Minibinder variants against a Treponema pyridoxamine 5'-phosphate oxidase N-terminal domain-containing protein

This site asks a binder to cover hydrophobic side chains without stranding the polar groups between them. On the target, a pyridoxamine 5'-phosphate oxidase N-terminal domain-containing protein from Treponema, a helical stretch and nearby strands present isoleucine, leucine and methionine among charged and hydrogen-bonding neighbours.

Target sequence: MERKLSINDIAAYLDEIGLQYMATIGLDGKPKVRPVQYMILRDDKLWFCTNSEKAMYAELQKSPFIDLCGSRLQKDEITTAWIRFSAEVVFPAESEEIRGIKKAIMQKSKIVRELYNNNQEHPLFKVFYLNNICGSVNNLGHVKGLEERNDFSRPIEFSFKEGEL

Starting binder, 85 residues: HETRFLKLLKQLVKAVKSGDQGLREEIKRLMIELMTAAKEEEANASEEDLAAASNFVLFLVVFFHDIAEQFGFSDADLARAINPN

Modelled complex:
Amino acid sequence: MERKLSINDIAAYLDEIGLQYMATIGLDGKPKVRPVQYMILRDDKLWFCTNSEKAMYAELQKSPFIDLCGSRLQKDEITTAWIRFSAEVVFPAESEEIRGIKKAIMQKSKIVRELYNNNQEHPLFKVFYLNNICGSVNNLGHVKGLEERNDFSRPIEFSFKEGEL
Amino acid sequence: HETRFLKLLKQLVKAVKSGDQGLREEIKRLMIELMTAAKEEEANASEEDLAAASNFVLFLVVFFHDIAEQFGFSDADLARAINPN
Repeated sequence: MERKLSINDIAAYLDEIGLQYMATIGLDGKPKVRPVQYMILRDDKLWFCTNSEKAMYAELQKSPFIDLCGSRLQKDEITTAWIRFSAEVVFPAESEEIRGIKKAIMQKSKIVRELYNNNQEHPLFKVFYLNNICGSVNNLGHVKGLEERNDFSRPIEFSFKEGEL
Repeated sequence: HETRFLKLLKQLVKAVKSGDQGLREEIKRLMIELMTAAKEEEANASEEDLAAASNFVLFLVVFFHDIAEQFGFSDADLARAINPN
């Protein structure tokens, strides 16, 4: 009966796919695409991190609009699970809440810990979340925890707007 | 008693953080060695550890893309580091 995806379902899907590609508006006005990795779900927000010296950070400061996709060929080598959505990036102001987010991300990732000397207060270590998420997923029947939707081959649409999560 | 792949990660991170363009060839070598070690760890992972091992390999893809952007590595260099043999 219920076909509506929660933000938790989207987070689980992003974890299952494991790697995402984020499109940004370049400083030259042209599209740029880079691999990224979703980190954690907290307070109904999908959290990511970046380094403030990267081109991606400068691009997102100028224009916060992104598109994101992820896909994974399933073990049958025919079926592809995929997700895509548009969103707006938000870099929140520093606070105790944000320090907690940074700590959680560092607990998840050895690379993040090494990059920032195990210091969640590192000045280059930035975290962001996504607002106004709008997109779709396909082939949910092959995604762990969503297998009960095997009888749906059509994309399932979703939207998560600020204040409506 | 750090594992070999953690030692490689620390070496790579140190070289990358230096920003020294004179280390480009050393960085490429470390990237290849690290990805090789990470994929071996994934291939040998128990059922309990497989998800974490696979996630680390994928995170290295993100990290290597950032390194290639910083040091001006070609797409061919990046592809070799991500898919070592």

Binder helix 1 lies along target K110, I111, E114 and L115. Helix 3 shares that patch and extends over target P35, V36, Q37 and M39. All structures and outcomes here are computed, and experiments might show something different. Each mutant is compared with the parent sequence, meaning the best design up to that point.

Carrying L60→Y, the binder is predicted to bind worse than the parent sequence. Leucine on helix 3 rests against target I111, whereas the tyrosine mutant cannot be placed reliably. A larger ring with a polar tip may fit poorly here. L60 stays.

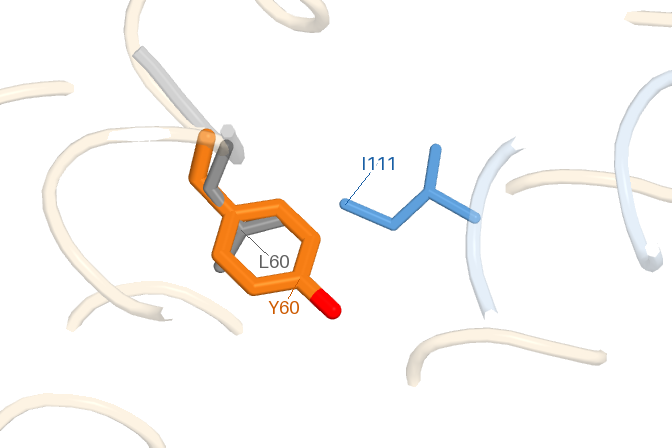
L60→Y beside target I111, with the old side chain in gray, the new one in orange and the target residue in blue. These views use one predicted model apiece and draw its polar contacts as dashes; only those that persist from model to model count as bonds in the text.

N55→F is likely an improvement in predicted binding. The asparagine, on helix 3, hydrogen-bonds to target Q37. Phenylalanine gives up that bond and lies against Q37, M39, K108 and S109, which suggests that covering this surface is worth more than the polar link. F55 enters the parent sequence.

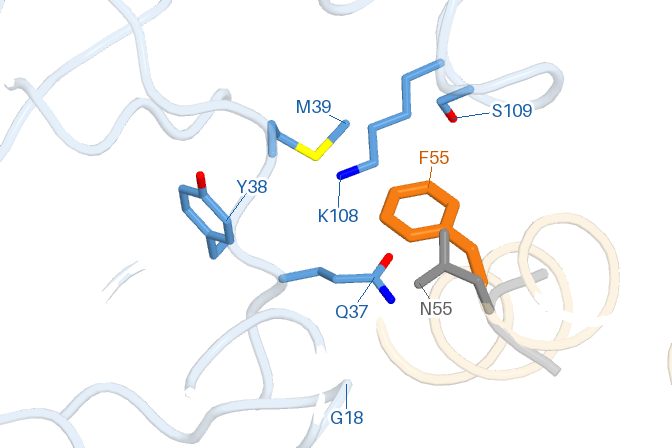
N55→F among target Q37, M39, K108 and S109.

K10→S with F63→I likely disfavors complex formation in the model. On helix 1, serine replaces lysine's packing against target E114 with a hydrogen bond. On helix 3, isoleucine only grazes target I111 and L115, which phenylalanine covers. Binder K17 also loses its hold on target L115 and the E114 backbone, although F56 and F59 pick up some packing. Poorer coverage of the target helix is a plausible cause, but the swaps are not separated. Neither is kept.

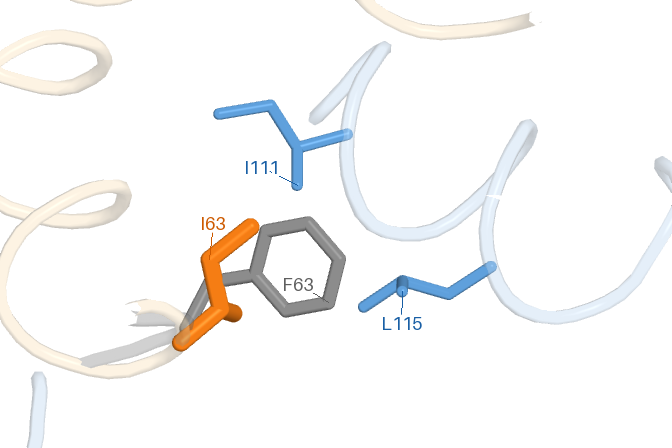
F63→I next to target I111 and L115.

With F63→A, the binder is expected to bind far worse than the parent sequence. A methyl group replaces the ring that meets target I111 and L115, and no dependable bound arrangement emerges. Because this swap comes alone, it points to a need for hydrophobic bulk here. F63 stays.

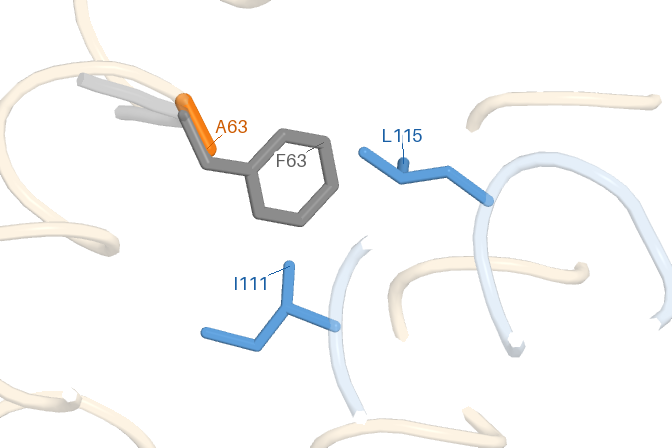
F63→A facing target I111 and L115.

F55→T together with L60→F is likely a large setback for computed binding. In the parent sequence, F55 covers the surface around target Q37 and M39, and L60 meets target I111. The mutant has no trustworthy placement, so contacts cannot divide the blame between shrinking one side chain and enlarging the other. Both swaps are dropped.

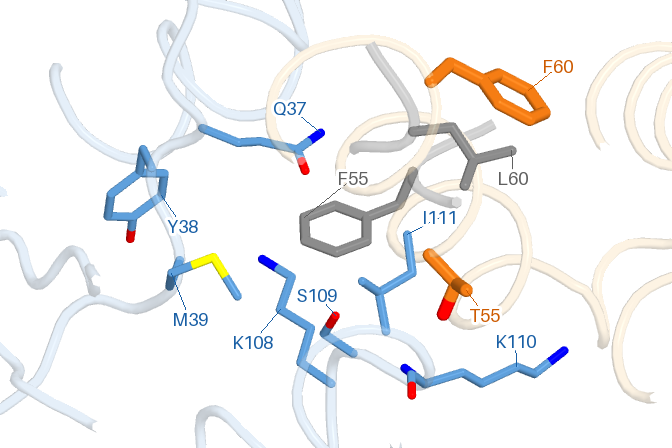
F55→T and L60→F laid onto the parent's pose, near target Q37, M39, K108 and I111.

F55→Y is predicted to disfavor complex formation. Tyrosine still lies against target Q37 and K108 and adds backbone-mediated hydrogen bonds with Q37 and Y38, but it loses phenylalanine's packing against M39 and S109. Accommodating the hydroxyl may draw the ring out of a better position. F55 is retained.

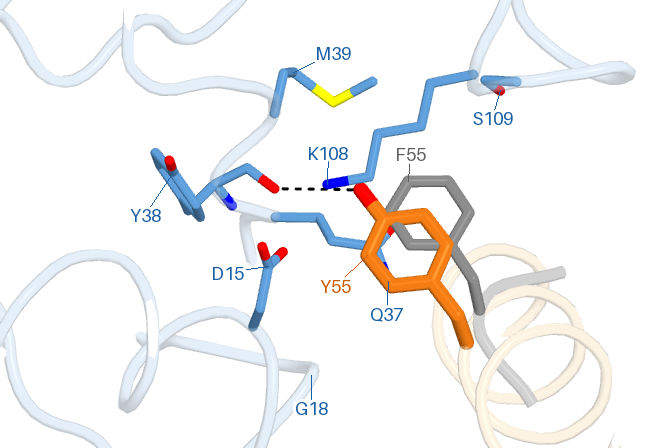
F55→Y with target Q37, Y38, M39, K108 and S109.

Carrying L9→F, the binder has weaker modelled binding than the parent sequence. This helix 1 leucine nestles among target K110, I111 and E114, and with phenylalanine the placement of the binder becomes uncertain. The space may be too tight for a rigid ring, so the parent sequence keeps L9.

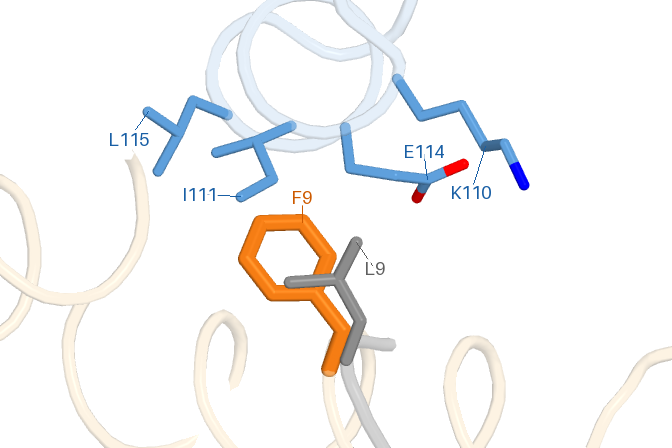
L9→F against target K110, I111, E114 and L115.

F55→T alone is likely a setback for predicted affinity. Threonine merely brushes target Q37 and leaves the rest of the ring's footprint uncovered, while binder F59 exchanges contact with target V112 for S109. The loss is milder than when L60→F accompanies it, implying that the ring at position 60 has a cost of its own in that pair. F55 stays.

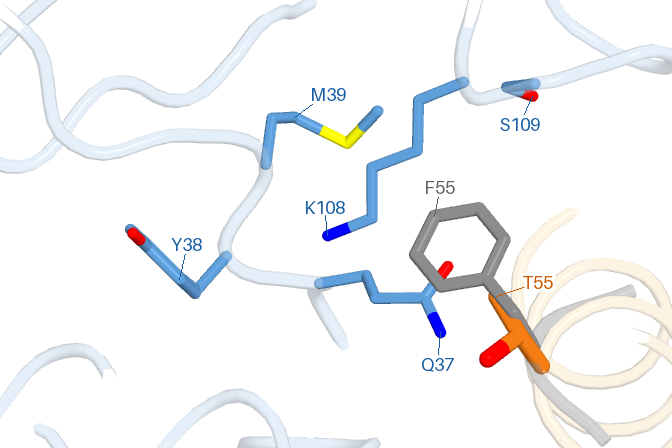
F55→T near target Q37, M39, K108 and S109.

F63→N with E69→D is computed to disfavor complex formation strongly. The mutant yields no reliable bound structure. Binder E69 has no lasting target contact in the parent sequence, so suspicion falls on removing F63 from target I111 and L115. That agrees with the alanine result, though shortening E69 could also matter. Neither swap is carried forward.

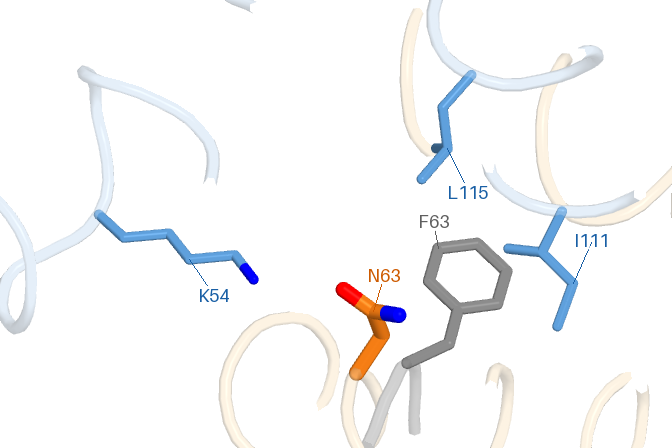
F63→N laid onto the parent's pose, with target K54, I111 and L115.

Carrying L6→D and F59→H, the binder is predicted to bind far better than the parent sequence. On helix 1, a leucine that hardly reaches target E114 becomes an aspartate that forms a salt bridge with K110. On helix 3, phenylalanine lies against target Q37, I111 and V112. Histidine keeps the I111 contact, meets M39, hydrogen-bonds to S109 and makes a backbone hydrogen bond with Q37. Binder F56 loses contact with target K110. Both swaps give a polar target group a partner, so either or both could account for the gain. They enter the parent sequence together.

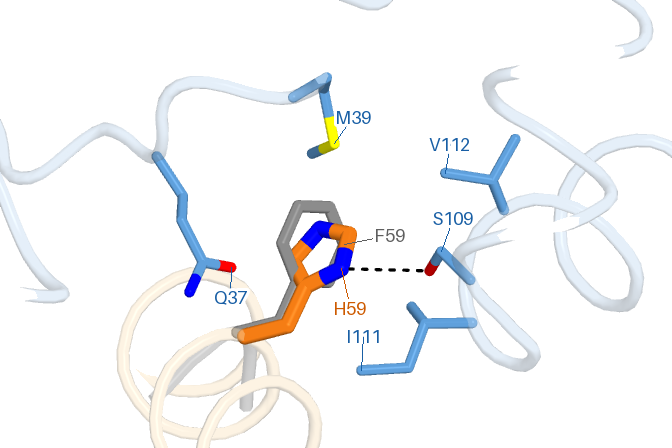
F59→H among target Q37, M39, S109, I111 and V112.

L60→Y with E69→Q is likely a large setback in the model. Tyrosine touches target I111 as leucine does, neither residue at binder position 69 holds a steady contact, and binder F56 regains target K110. These contacts do not explain the loss. L60→Y also fares worse on its own, but removing a negative charge may contribute. The pair is set aside.

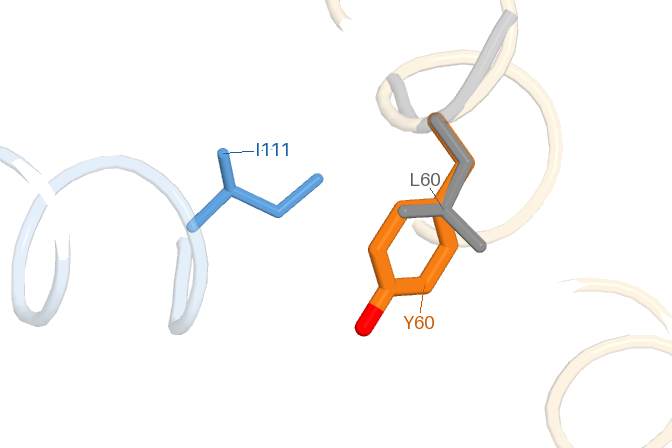
L60→Y alongside target I111.

K17→N with H59→E likely leaves modelled complex formation about unaffected. The helix 1 lysine lies against target L115 and hydrogen-bonds to N117 and the backbones of E114 and L115, while asparagine keeps only the L115 backbone bond. Glutamate at binder position 59 loses the M39 contact and Q37 backbone bond, but sits against target Q37, S109 and I111 and still hydrogen-bonds to S109. That preserved bond may be why it is tolerated. The parent sequence is unchanged.

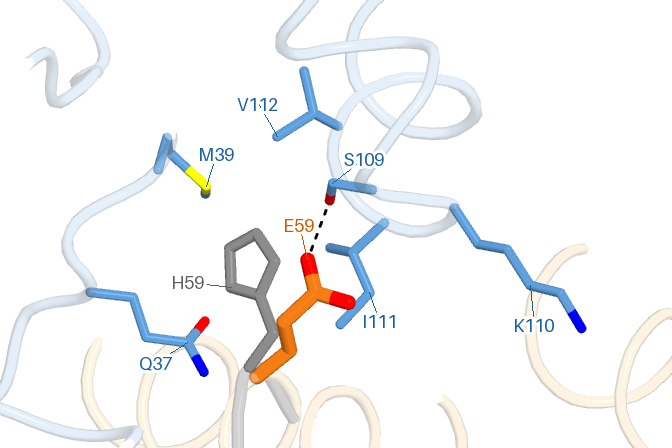
H59→E with target Q37, M39, S109 and I111.

With H59→I and H65→Y, the binder is expected to bind far worse than the parent sequence. Isoleucine touches target Q37 and I111, but histidine's hydrogen bonds and M39 contact are gone. Further along helix 3, tyrosine meets target P35 just as H65 does. Binder V13 also loses target L115. Leaving S109 without its partner is a plausible cause, although the tyrosine cannot be cleared. Both histidines stay.

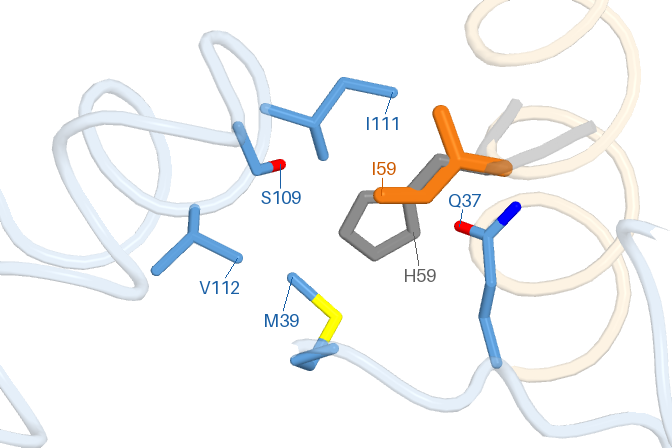
H59→I beside target Q37, M39, S109 and I111.

K10→H is likely a wash for predicted binding. Lysine rests against target E114, and histidine hydrogen-bonds to it instead. The two ways of meeting this glutamate appear roughly equivalent, and K10 remains.

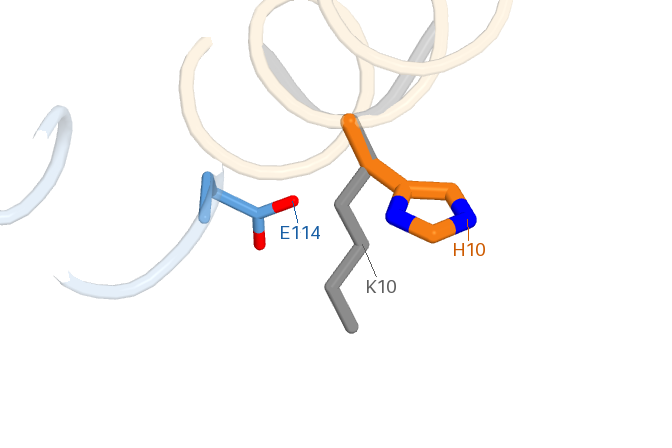
K10→H next to target E114.

K17→Q is predicted to leave complex formation essentially unaffected. Like asparagine, glutamine keeps the hydrogen bond to the target L115 backbone and gives up lysine's other contacts. Those may be worth little because water can satisfy the same polar groups. The parent sequence keeps K17.

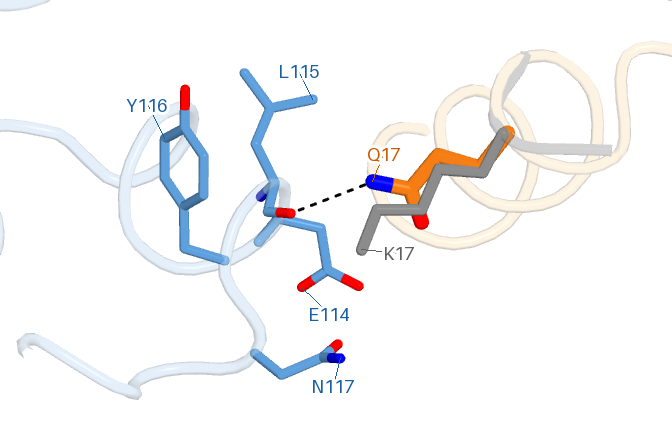
K17→Q near target E114, L115, Y116 and N117.

Carrying L9→W, the binder is computed to bind far worse than the parent sequence. Tryptophan touches the same target residues as leucine, K110, I111 and E114, and binder F56 regains K110. However, binder K10 loses target E114 and binder V13 loses target L115. The bulky indole may prop helix 1 away from the surface, consistent with the phenylalanine result. L9 stays.

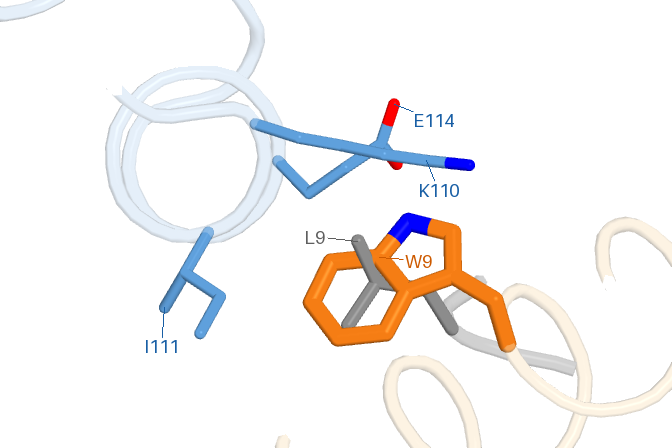
L9→W among target K110, I111 and E114.

F5→S is likely an improvement in modelled binding. The helix 1 phenylalanine has no persistent target contact, and serine only skims target K110. Binder F56 returns to K110, but it does so in several losing mutants too, so the contacts offer no clear explanation. Removing the ring may let nearby side chains settle more comfortably. S5 joins the parent sequence.

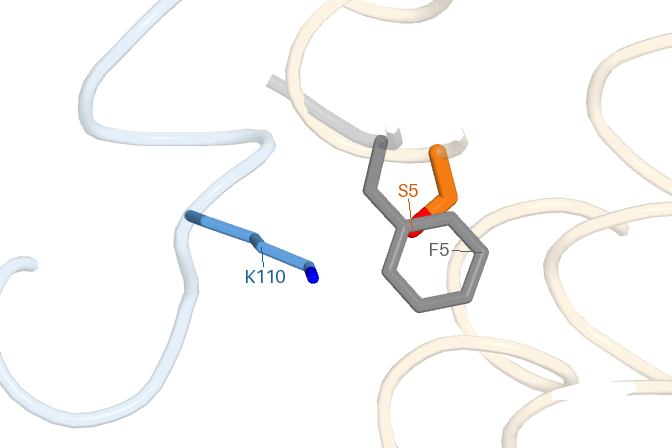
F5→S beside target K110.

H59→N likely leaves computed complex formation about the same. Asparagine loses histidine's contact with target M39, but keeps the packing against Q37 and I111 and the hydrogen bonds with Q37 and S109, adding a further bond to Q37. A ring therefore seems unnecessary here when the polar contacts survive. H59 remains.

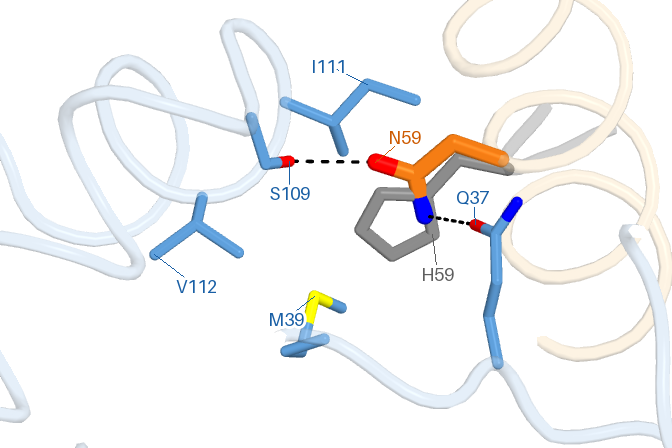
H59→N with target Q37, M39, S109 and I111.

The best design of the series carries F5→S, L6→D, N55→F and F59→H. It is predicted to bind far better than the starting binder, and its interface is modelled with confidence.

Final sequence: HETRSDKLLKQLVKAVKSGDQGLREEIKRLMIELMTAAKEEEANASEEDLAAASFFVLHLVVFFHDIAEQFGFSDADLARAINPN

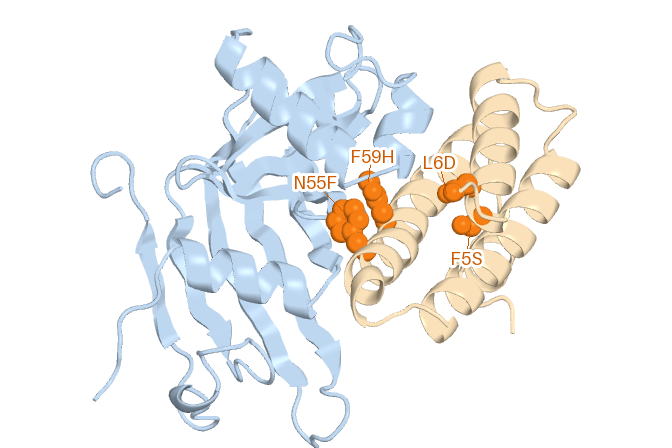
The whole final complex, with the target in pale blue, the binder in pale orange and the side chains that differ from the start as orange spheres.

The predictions favor a binder with a closely fitted hydrophobic core over target I111 and L115. That means leucine at binder positions 9 and 60, where every mutant with an aromatic replacement fares worse, and phenylalanine at 63, where every mutant with a smaller residue does. Binder position 55 prefers phenylalanine, spread over target Q37, M39, K108 and S109, to asparagine, threonine or tyrosine.

Beside that core, the favored designs pair an aspartate at binder position 6, facing target K110, with a residue at 59 that can hydrogen-bond to target S109. Histidine and asparagine both serve, and apparently glutamate does too. Serine is preferred to phenylalanine at binder position 5, while 10 and 17 tolerate some polar alternatives. Binder V13, F56, L58, V61, V62 and the D66 salt bridge to target K54 also line the modelled interface but are untested, and H65, against target P35, is never varied alone. The changes to avoid, by these predictions, are rings at binder positions 9 and 60, loss of phenylalanine at 55 or 63, and probably a purely hydrophobic side chain at 59.